# Substitutions in a nanobody against a DUF2794 domain-containing protein

Target, a DUF2794 domain-containing protein from Alphaproteobacteria: MNAGASTSRIAFDRRELDDILNLYGRMVAAGEWRDYAIDFLKDKAVFSIFRRASEVPLYRIVKDPKLAARQGAYSVIAATGLILKRGHELRRVLAALEKPLRAVQ

Starting nanobody (numbered sequentially, without an antibody scheme): EVQLVESGGGLVQPGGSLTLSCAASGSTSSILAMAWYRQAPGKKRELVAGINSDDDKDYMDSVKGRFTISRDNAKNSVYLQMNSLRAEDTAVYYCAAADYNEPPTLYWGQGTLVTVSS

Folding the sequences together gives this model.
Amino acid sequence: MNAGASTSRIAFDRRELDDILNLYGRMVAAGEWRDYAIDFLKDKAVFSIFRRASEVPLYRIVKDPKLAARQGAYSVIAATGLILKRGHELRRVLAALEKPLRAVQ
Amino acid sequence: EVQLVESGGGLVQPGGSLTLSCAASGSTSSILAMAWYRQAPGKKRELVAGINSDDDKDYMDSVKGRFTISRDNAKNSVYLQMNSLRAEDTAVYYCAAADYNEPPTLYWGQGTLVTVSS
């Protein structure tokens, strides 16, 4: 989905969503994650990950284009607000979430 | 297991400065990020500043320009330099660490009290 046209909404594009949902699907299969929400806002896009839908998110994956020329547009943020990883390439940022799965193995 | 020990809290006058220190020990190689939180009486604990393994730093708006977070990897320590302190900065300050093995869960220190009062 490319919503960059119109009215100041930031969205994940198709490639970004494919990468996020591939990780999400693996983590659901592993029993770690159960639900998600996507928000397209004026200044950023947010993919929120939940263990239970009625709780605060475990993680948020954020795309903020204003940061693209600086620390990078993508970040992963813990439930408590702490930024776990930030960078220019979504796949590298998502890697912060993959390590808990490998640690179990 | 990670253990966190804070130090450096105390009583300081408005406009003064303090440096908080947090030393991490135990299984420190798995730490993704460290942070300072604070909690004033009757308020929710709030994130003050965070730093991750790539040295990316983040601050709450009310402390930007006054507080600086830094780390020393050789000592497994994180620091919070607090300048231009105000009465509203009075709180118990907690060090926290996020771990690769359980990233949603933070390890917490015991807290160190900062009081800004004349």

Every structure and outcome here is a computed prediction, with no binding measurements behind it.

## K57D

After K57D, the nanobody is predicted to bind about as before. Its CDR2 residue Lys57 only grazes target Arg86, and Asp57 only grazes target Gln71. The side chain is probably too peripheral for a charge reversal to matter. Lys57 stays.

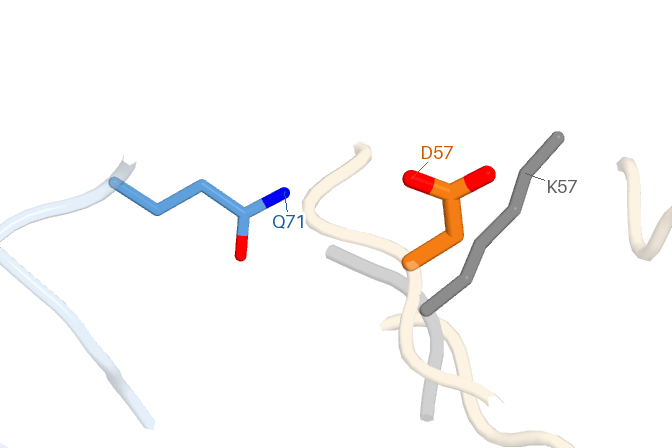
K57D beside target Gln71, with the old side chain in gray, the new one in orange and target residues in blue. In every panel, a dashed line is a polar contact in that particular model; a bond that most other predictions lack is treated as absent in the text.

## D58G and Y100F

The D58G/Y100F variant is predicted to engage the target far less strongly than the starting design. Beforehand, Asp58 in CDR2 rests against target Ile83, and Tyr100 in CDR3 brushes target Pro100. The variant cannot be placed reliably. Glycine removes a packing side chain and loosens the backbone, which could explain the drop, but the lost tyrosine hydroxyl cannot be ruled out.

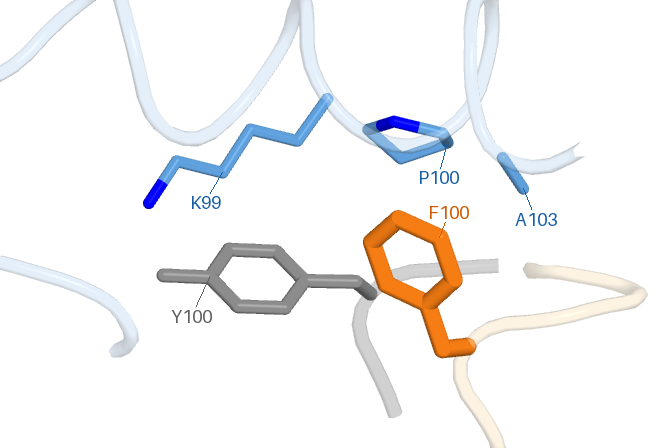
Y100F with target Lys99, Pro100 and Ala103.

## D54R and Y100E

With D54R and Y100E installed, the nanobody is expected to be a much poorer binder. Asp54 in CDR2 originally forms a salt bridge with target Lys85, so arginine would put like charges together. Glutamate also brings a charge to where binder Tyr100 skims target Pro100. No dependable bound structure emerges, and either substitution could contribute.

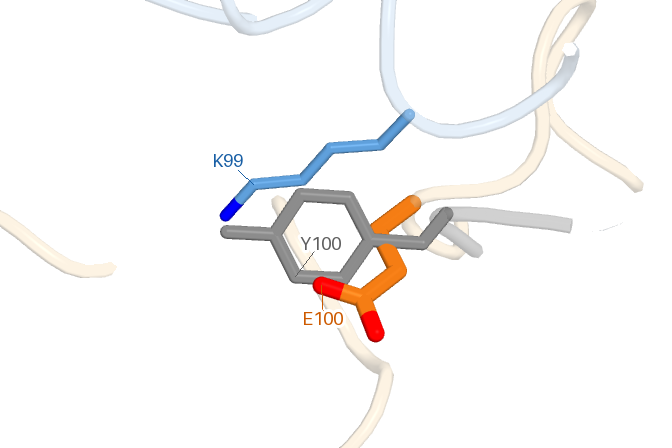
Y100E overlaid on the earlier design's pose, near target Lys99.

## G50E

As for G50E, predicted binding suffers badly. Gly50 in CDR2 lies just within reach of target Leu82, while the position of Glu50 is uncertain. A long, charged side chain probably fits poorly so close to that hydrophobic residue.

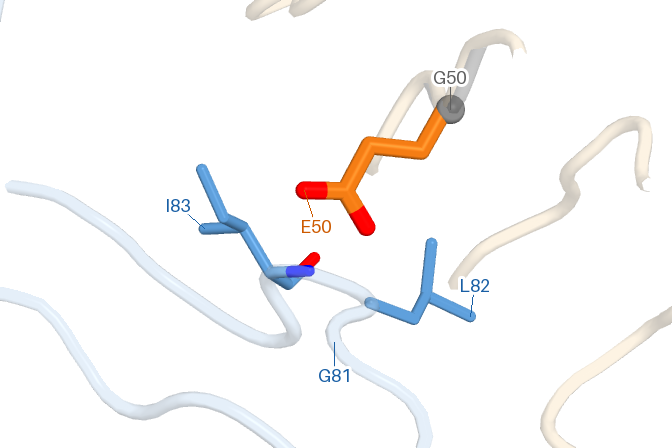
G50E overlaid on the earlier design's pose, with target Gly81, Leu82 and Ile83.

## N101V

N101V leaves the modelled hold on the target looser than the starting design's. Asn101 in CDR3 makes only glancing contact with target Pro100, and the valine variant has no well-defined placement. So slight a contact does not explain the loss.

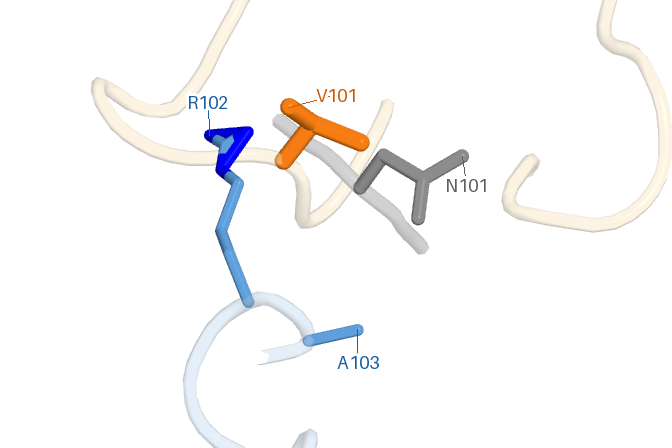
N101V with target Arg102 and Ala103.

## N52T and S53D

After N52T and S53D, both in CDR2, the nanobody is predicted to bind more tightly, and this becomes the best design so far. Asn52 skims the target from Ile83 to Arg86, and Thr52 still skims Ile83 to Lys85. Ser53 has no consistent partner, whereas Asp53 just reaches target Lys85.

The clearest change is nearby, where binder Asp56 now packs against target Arg86 and forms a salt bridge with it. Threonine may settle the loop, and another acid may suit this basic strand, but their contributions cannot be separated. Both carry forward.

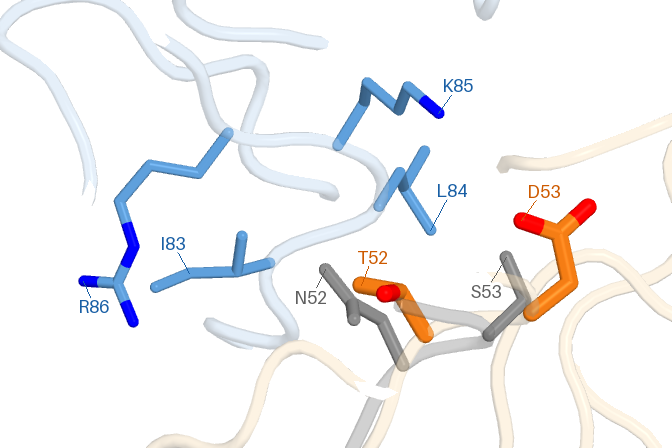
N52T and S53D along target Ile83, Leu84, Lys85 and Arg86.

## A35L and Y100R

The A35L/Y100R variant is computed to engage far more weakly than the best design so far, with no trustworthy bound arrangement. In the parent, Ala35 in CDR1 sits against target Leu82, while Tyr100 now lies on target Pro100 and hydrogen-bonds to the backbone of target Glu98. Leucine may crowd a spot sized for a methyl group, though arginine could also disturb CDR3.

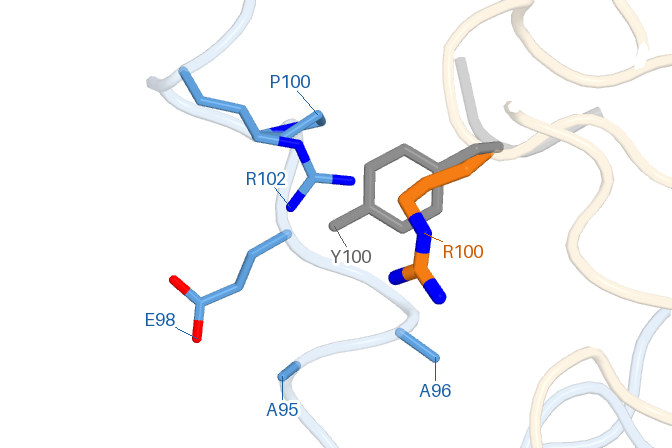
Y100R overlaid on the earlier design's pose, near target Ala96, Glu98, Pro100 and Arg102.

## D54N

With D54N in place, the nanobody is predicted to be a far inferior binder, and its orientation becomes uncertain. Asparagine is nearly the same shape as aspartate but cannot form the salt bridge to target Lys85. Since this substitution comes alone, it strongly suggests that the charge at binder position 54 matters.

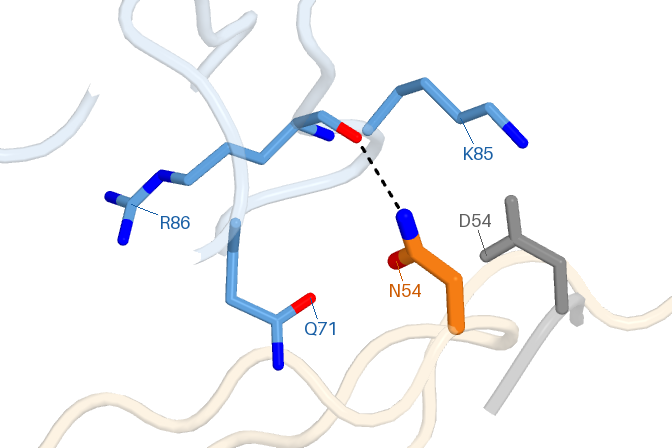
D54N with target Gln71, Lys85 and Arg86.

## T52I and D56E

For T52I with D56E, modelled binding falls sharply. The parent's Thr52 lightly touches target Ile83 to Lys85, and its Asp56 pairs with target Arg86. The new contacts are unresolved. Glutamate keeps the charge but may overshoot, or isoleucine may sit badly where threonine offers a hydroxyl.

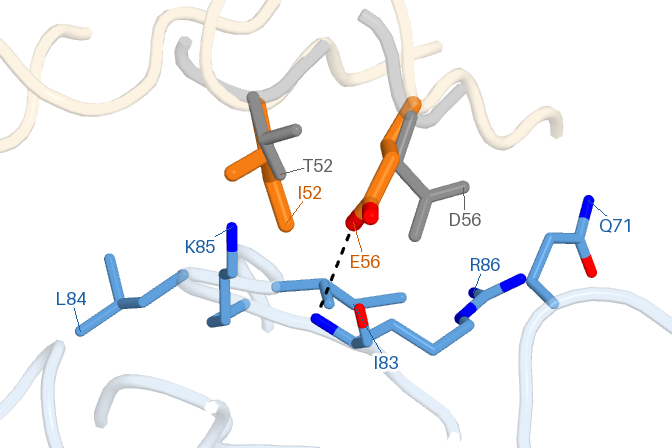
T52I and D56E with target Gln71 and Ile83 through Arg86.

## T52S and D56N

T52S and D56N leave the predicted grip looser than that of the best design so far, with no settled binding geometry. Neutral Asn56 cannot keep the salt bridge to target Arg86, which is a plausible cause. Serine also gives up threonine's methyl group near target Ile83, so the cost may be shared.

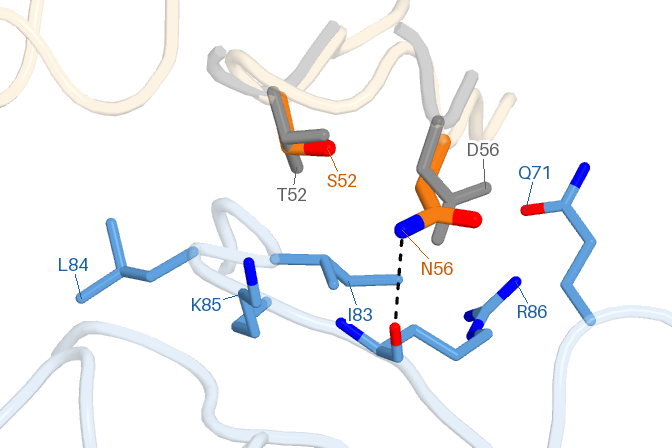
D56N and T52S with target Gln71 and Ile83 through Arg86.

## Y100A and P103A

After Y100A and P103A in CDR3, predicted binding is tighter, and both join the best design so far. Binder position 100 gives up its contacts with target Glu98 and Pro100 and now merely brushes target Lys99. Binder Ala103 keeps proline's packing against target Tyr59 and adds a backbone hydrogen bond to it.

Unlike proline, alanine has a backbone NH and more conformational freedom, which may allow that bond. Neither substitution is tested alone, but the contacts of binder Tyr100 appear dispensable in this combination.

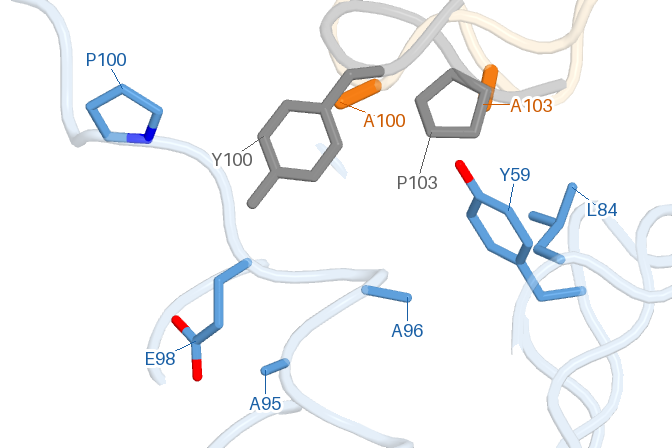
Y100A and P103A with target Tyr59, Leu84, Glu98 and Pro100.

## G50R and T52V

The G50R/T52V variant is expected to bind much less strongly than the best design so far, and its contacts cannot be assigned. In the parent, Gly50 grazes target Leu82 and Thr52 now packs against target Ile83. Since glutamate alone is also damaging at position 50, lack of room is a reasonable guess, although valine's missing hydroxyl may add to the loss.

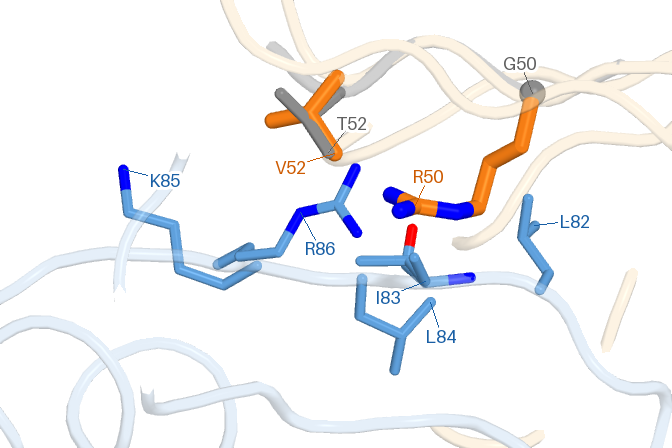
T52V and G50R overlaid on the earlier design's pose, along target Leu82 through Arg86.

## D58N

With D58N installed, the nanobody is expected to be a roughly equivalent binder. By this stage, binder Asp58 both rests on target Ile83 and forms a salt bridge with target Arg86. Asn58 retains only the packing. The charge seems optional here, perhaps because binder Asp56 already pairs with that arginine. Asp58 stays.

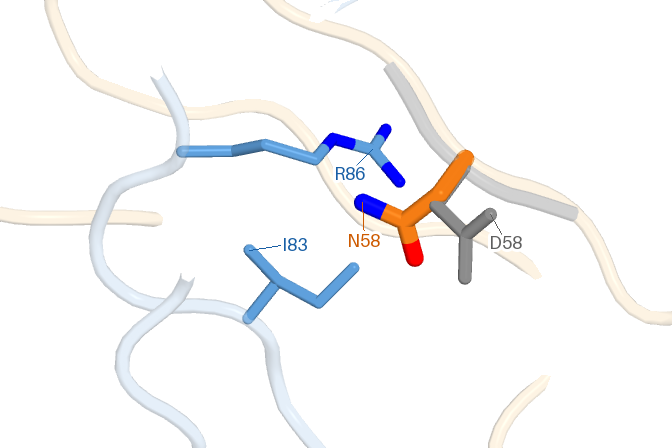
D58N with target Ile83 and Arg86.

## A33F and A100E

In the case of A33F with A100E, predicted binding deteriorates greatly. Ala33 in CDR1 nestles against target Leu82 and Leu84, and binder Ala100 just reaches target Lys99. The variant yields no convincing complex. A phenyl ring probably overfills the space beside those leucines, though the glutamate's effect is not isolated.

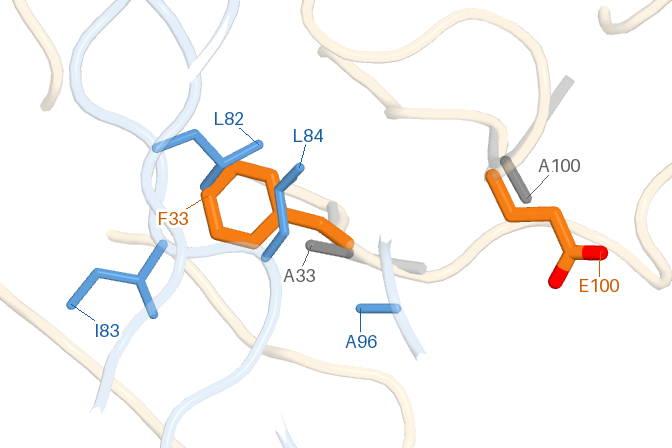
A33F and A100E overlaid on the earlier design's pose, with target Leu82, Ile83, Leu84 and Ala96.

## L32M and D56W

L32M and D56W leave the computed hold far looser than that of the best design so far. In CDR1, Met32 keeps leucine's contact with target Leu84 and adds target Ala96. Trp56 spreads over target Gln71, Ile83 and Arg86 but loses aspartate's salt bridge. Binder Lys57 also loses a backbone hydrogen bond to target Arg86, while binder Asp53 gains a salt bridge to target Lys85.

The new contacts apparently cannot make up for the polar ones lost at the arginine, although methionine may share the blame.

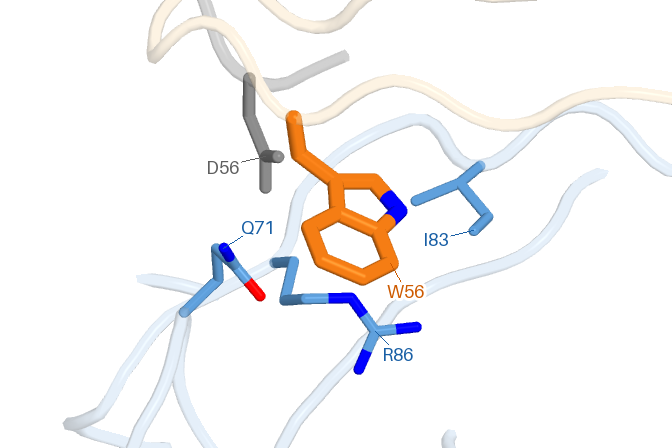
D56W with target Gln71, Ile83 and Arg86.

## T52Y and A103F

After T52Y and A103F, the nanobody is expected to bind much more loosely. Aromatic rings replace its Thr52, which rests on target Ile83, and its Ala103, which packs and hydrogen-bonds with target Tyr59. Either ring could be too bulky, and there is no reliable structure to tell which.

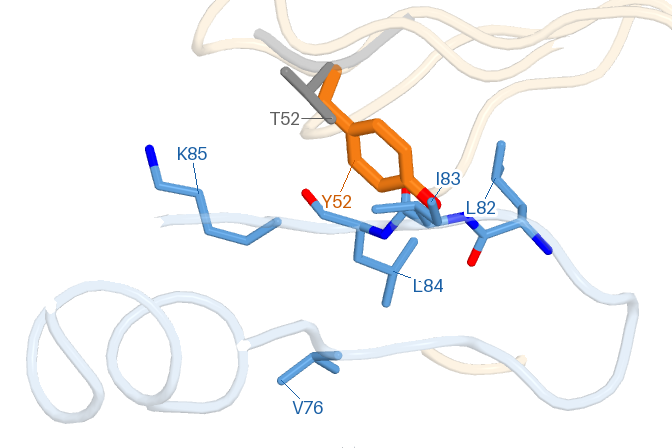
T52Y overlaid on the earlier design's pose, with target Val76 and Leu82 through Lys85.

## D56S and P104I

The D56S/P104I variant is predicted to engage far less strongly than the best design so far, with an uncertain placement. Serine cannot reproduce Asp56's salt bridge to target Arg86. In CDR3, isoleucine replaces the rigid Pro104 ring that lies against target Leu58 and Tyr59. Both changes could plausibly hurt.

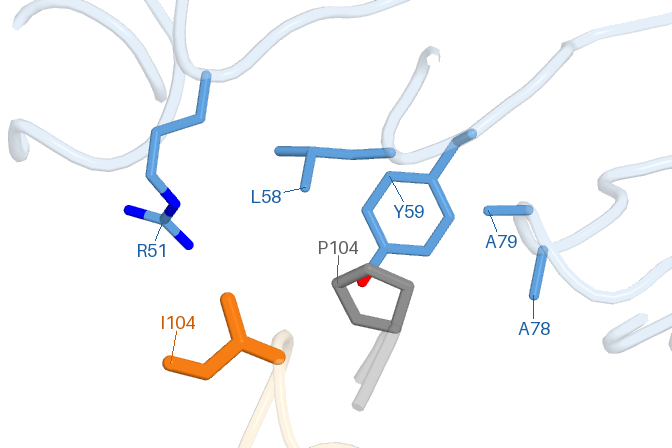
P104I overlaid on the earlier design's pose, near target Arg51, Leu58 and Tyr59.

## A103L

With A103L installed, the nanobody is predicted to be a superior binder, making this the best design so far. Leu103 still packs against target Tyr59 and now reaches target Leu84, while its backbone hydrogen bond switches from target Tyr59 to Lys99. Binder Leu32 and Ala33 lose their packing on target Leu84, so the new leucine seems to take over that hydrophobic surface and cover it better.

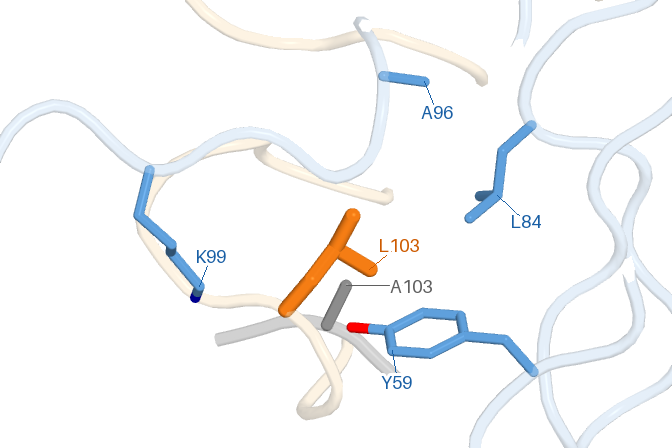
A103L with target Tyr59, Leu84, Ala96 and Lys99.

## L103D and P104Y

As for L103D with P104Y, modelled binding suffers heavily. Asp103 forms a salt bridge with target Arg51 and a backbone hydrogen bond to target Tyr59, but loses leucine's packing and its bond to target Lys99. Tyr104 trades proline's contact with target Leu58 for target Tyr59, Leu84 and Ala96, hydrogen-bonding to that alanine's backbone. Binder Leu32 regains target Leu84.

Placing a carboxylate by a hydrophobic patch and removing proline's rigidity may cost more than these new contacts return. Neither substitution is kept.

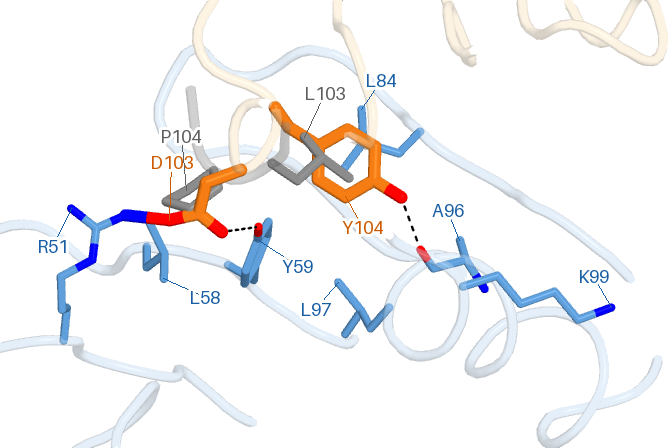
L103D and P104Y with target Arg51, Leu58, Tyr59, Leu84 and Ala96.

## What this target wants from a binder

The best design overall carries N52T, S53D, Y100A and P103L, and is predicted to bind far better than the start, with a confidently modelled interface.

Final sequence: EVQLVESGGGLVQPGGSLTLSCAASGSTSSILAMAWYRQAPGKKRELVAGITDDDDKDYMDSVKGRFTISRDNAKNSVYLQMNSLRAEDTAVYYCAAADANELPTLYWGQGTLVTVSS

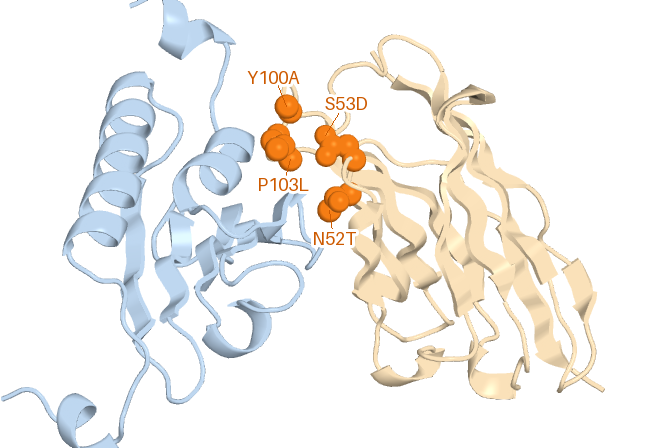
The final complex, with the target in pale blue, the binder in pale orange and side chains that differ from the start as orange spheres.

The predictions favor aspartates at binder positions 54 and 56, facing target Lys85 and Arg86. The evidence is cleanest for Asp54, since position 56 is only ever changed alongside another. Binder Thr52 and Asp58 pack against target Ile83, and position 58 does about as well with neutral asparagine.

Around target Leu82, they favor small residues: binder Gly50 and, judging from paired substitutions, Ala33 and Ala35. Binder Tyr37, Leu47 and Leu106, which are never varied, hold the same target loop from Thr80 to Leu82.

In CDR3, they favor a hydrophobic leucine at 103 against target Tyr59 and Leu84, with binder Pro104 on target Leu58 and binder Asn101 on target Pro100. Binder position 100 can be small, and Leu32 in CDR1 adds packing on target Ala96.

They disfavor bulk near target Leu82, loss of the aspartates at binder positions 54 and 56, and exchanging the binder's Leu103 and Pro104 for an acid and an aromatic ring, even when new contacts appear.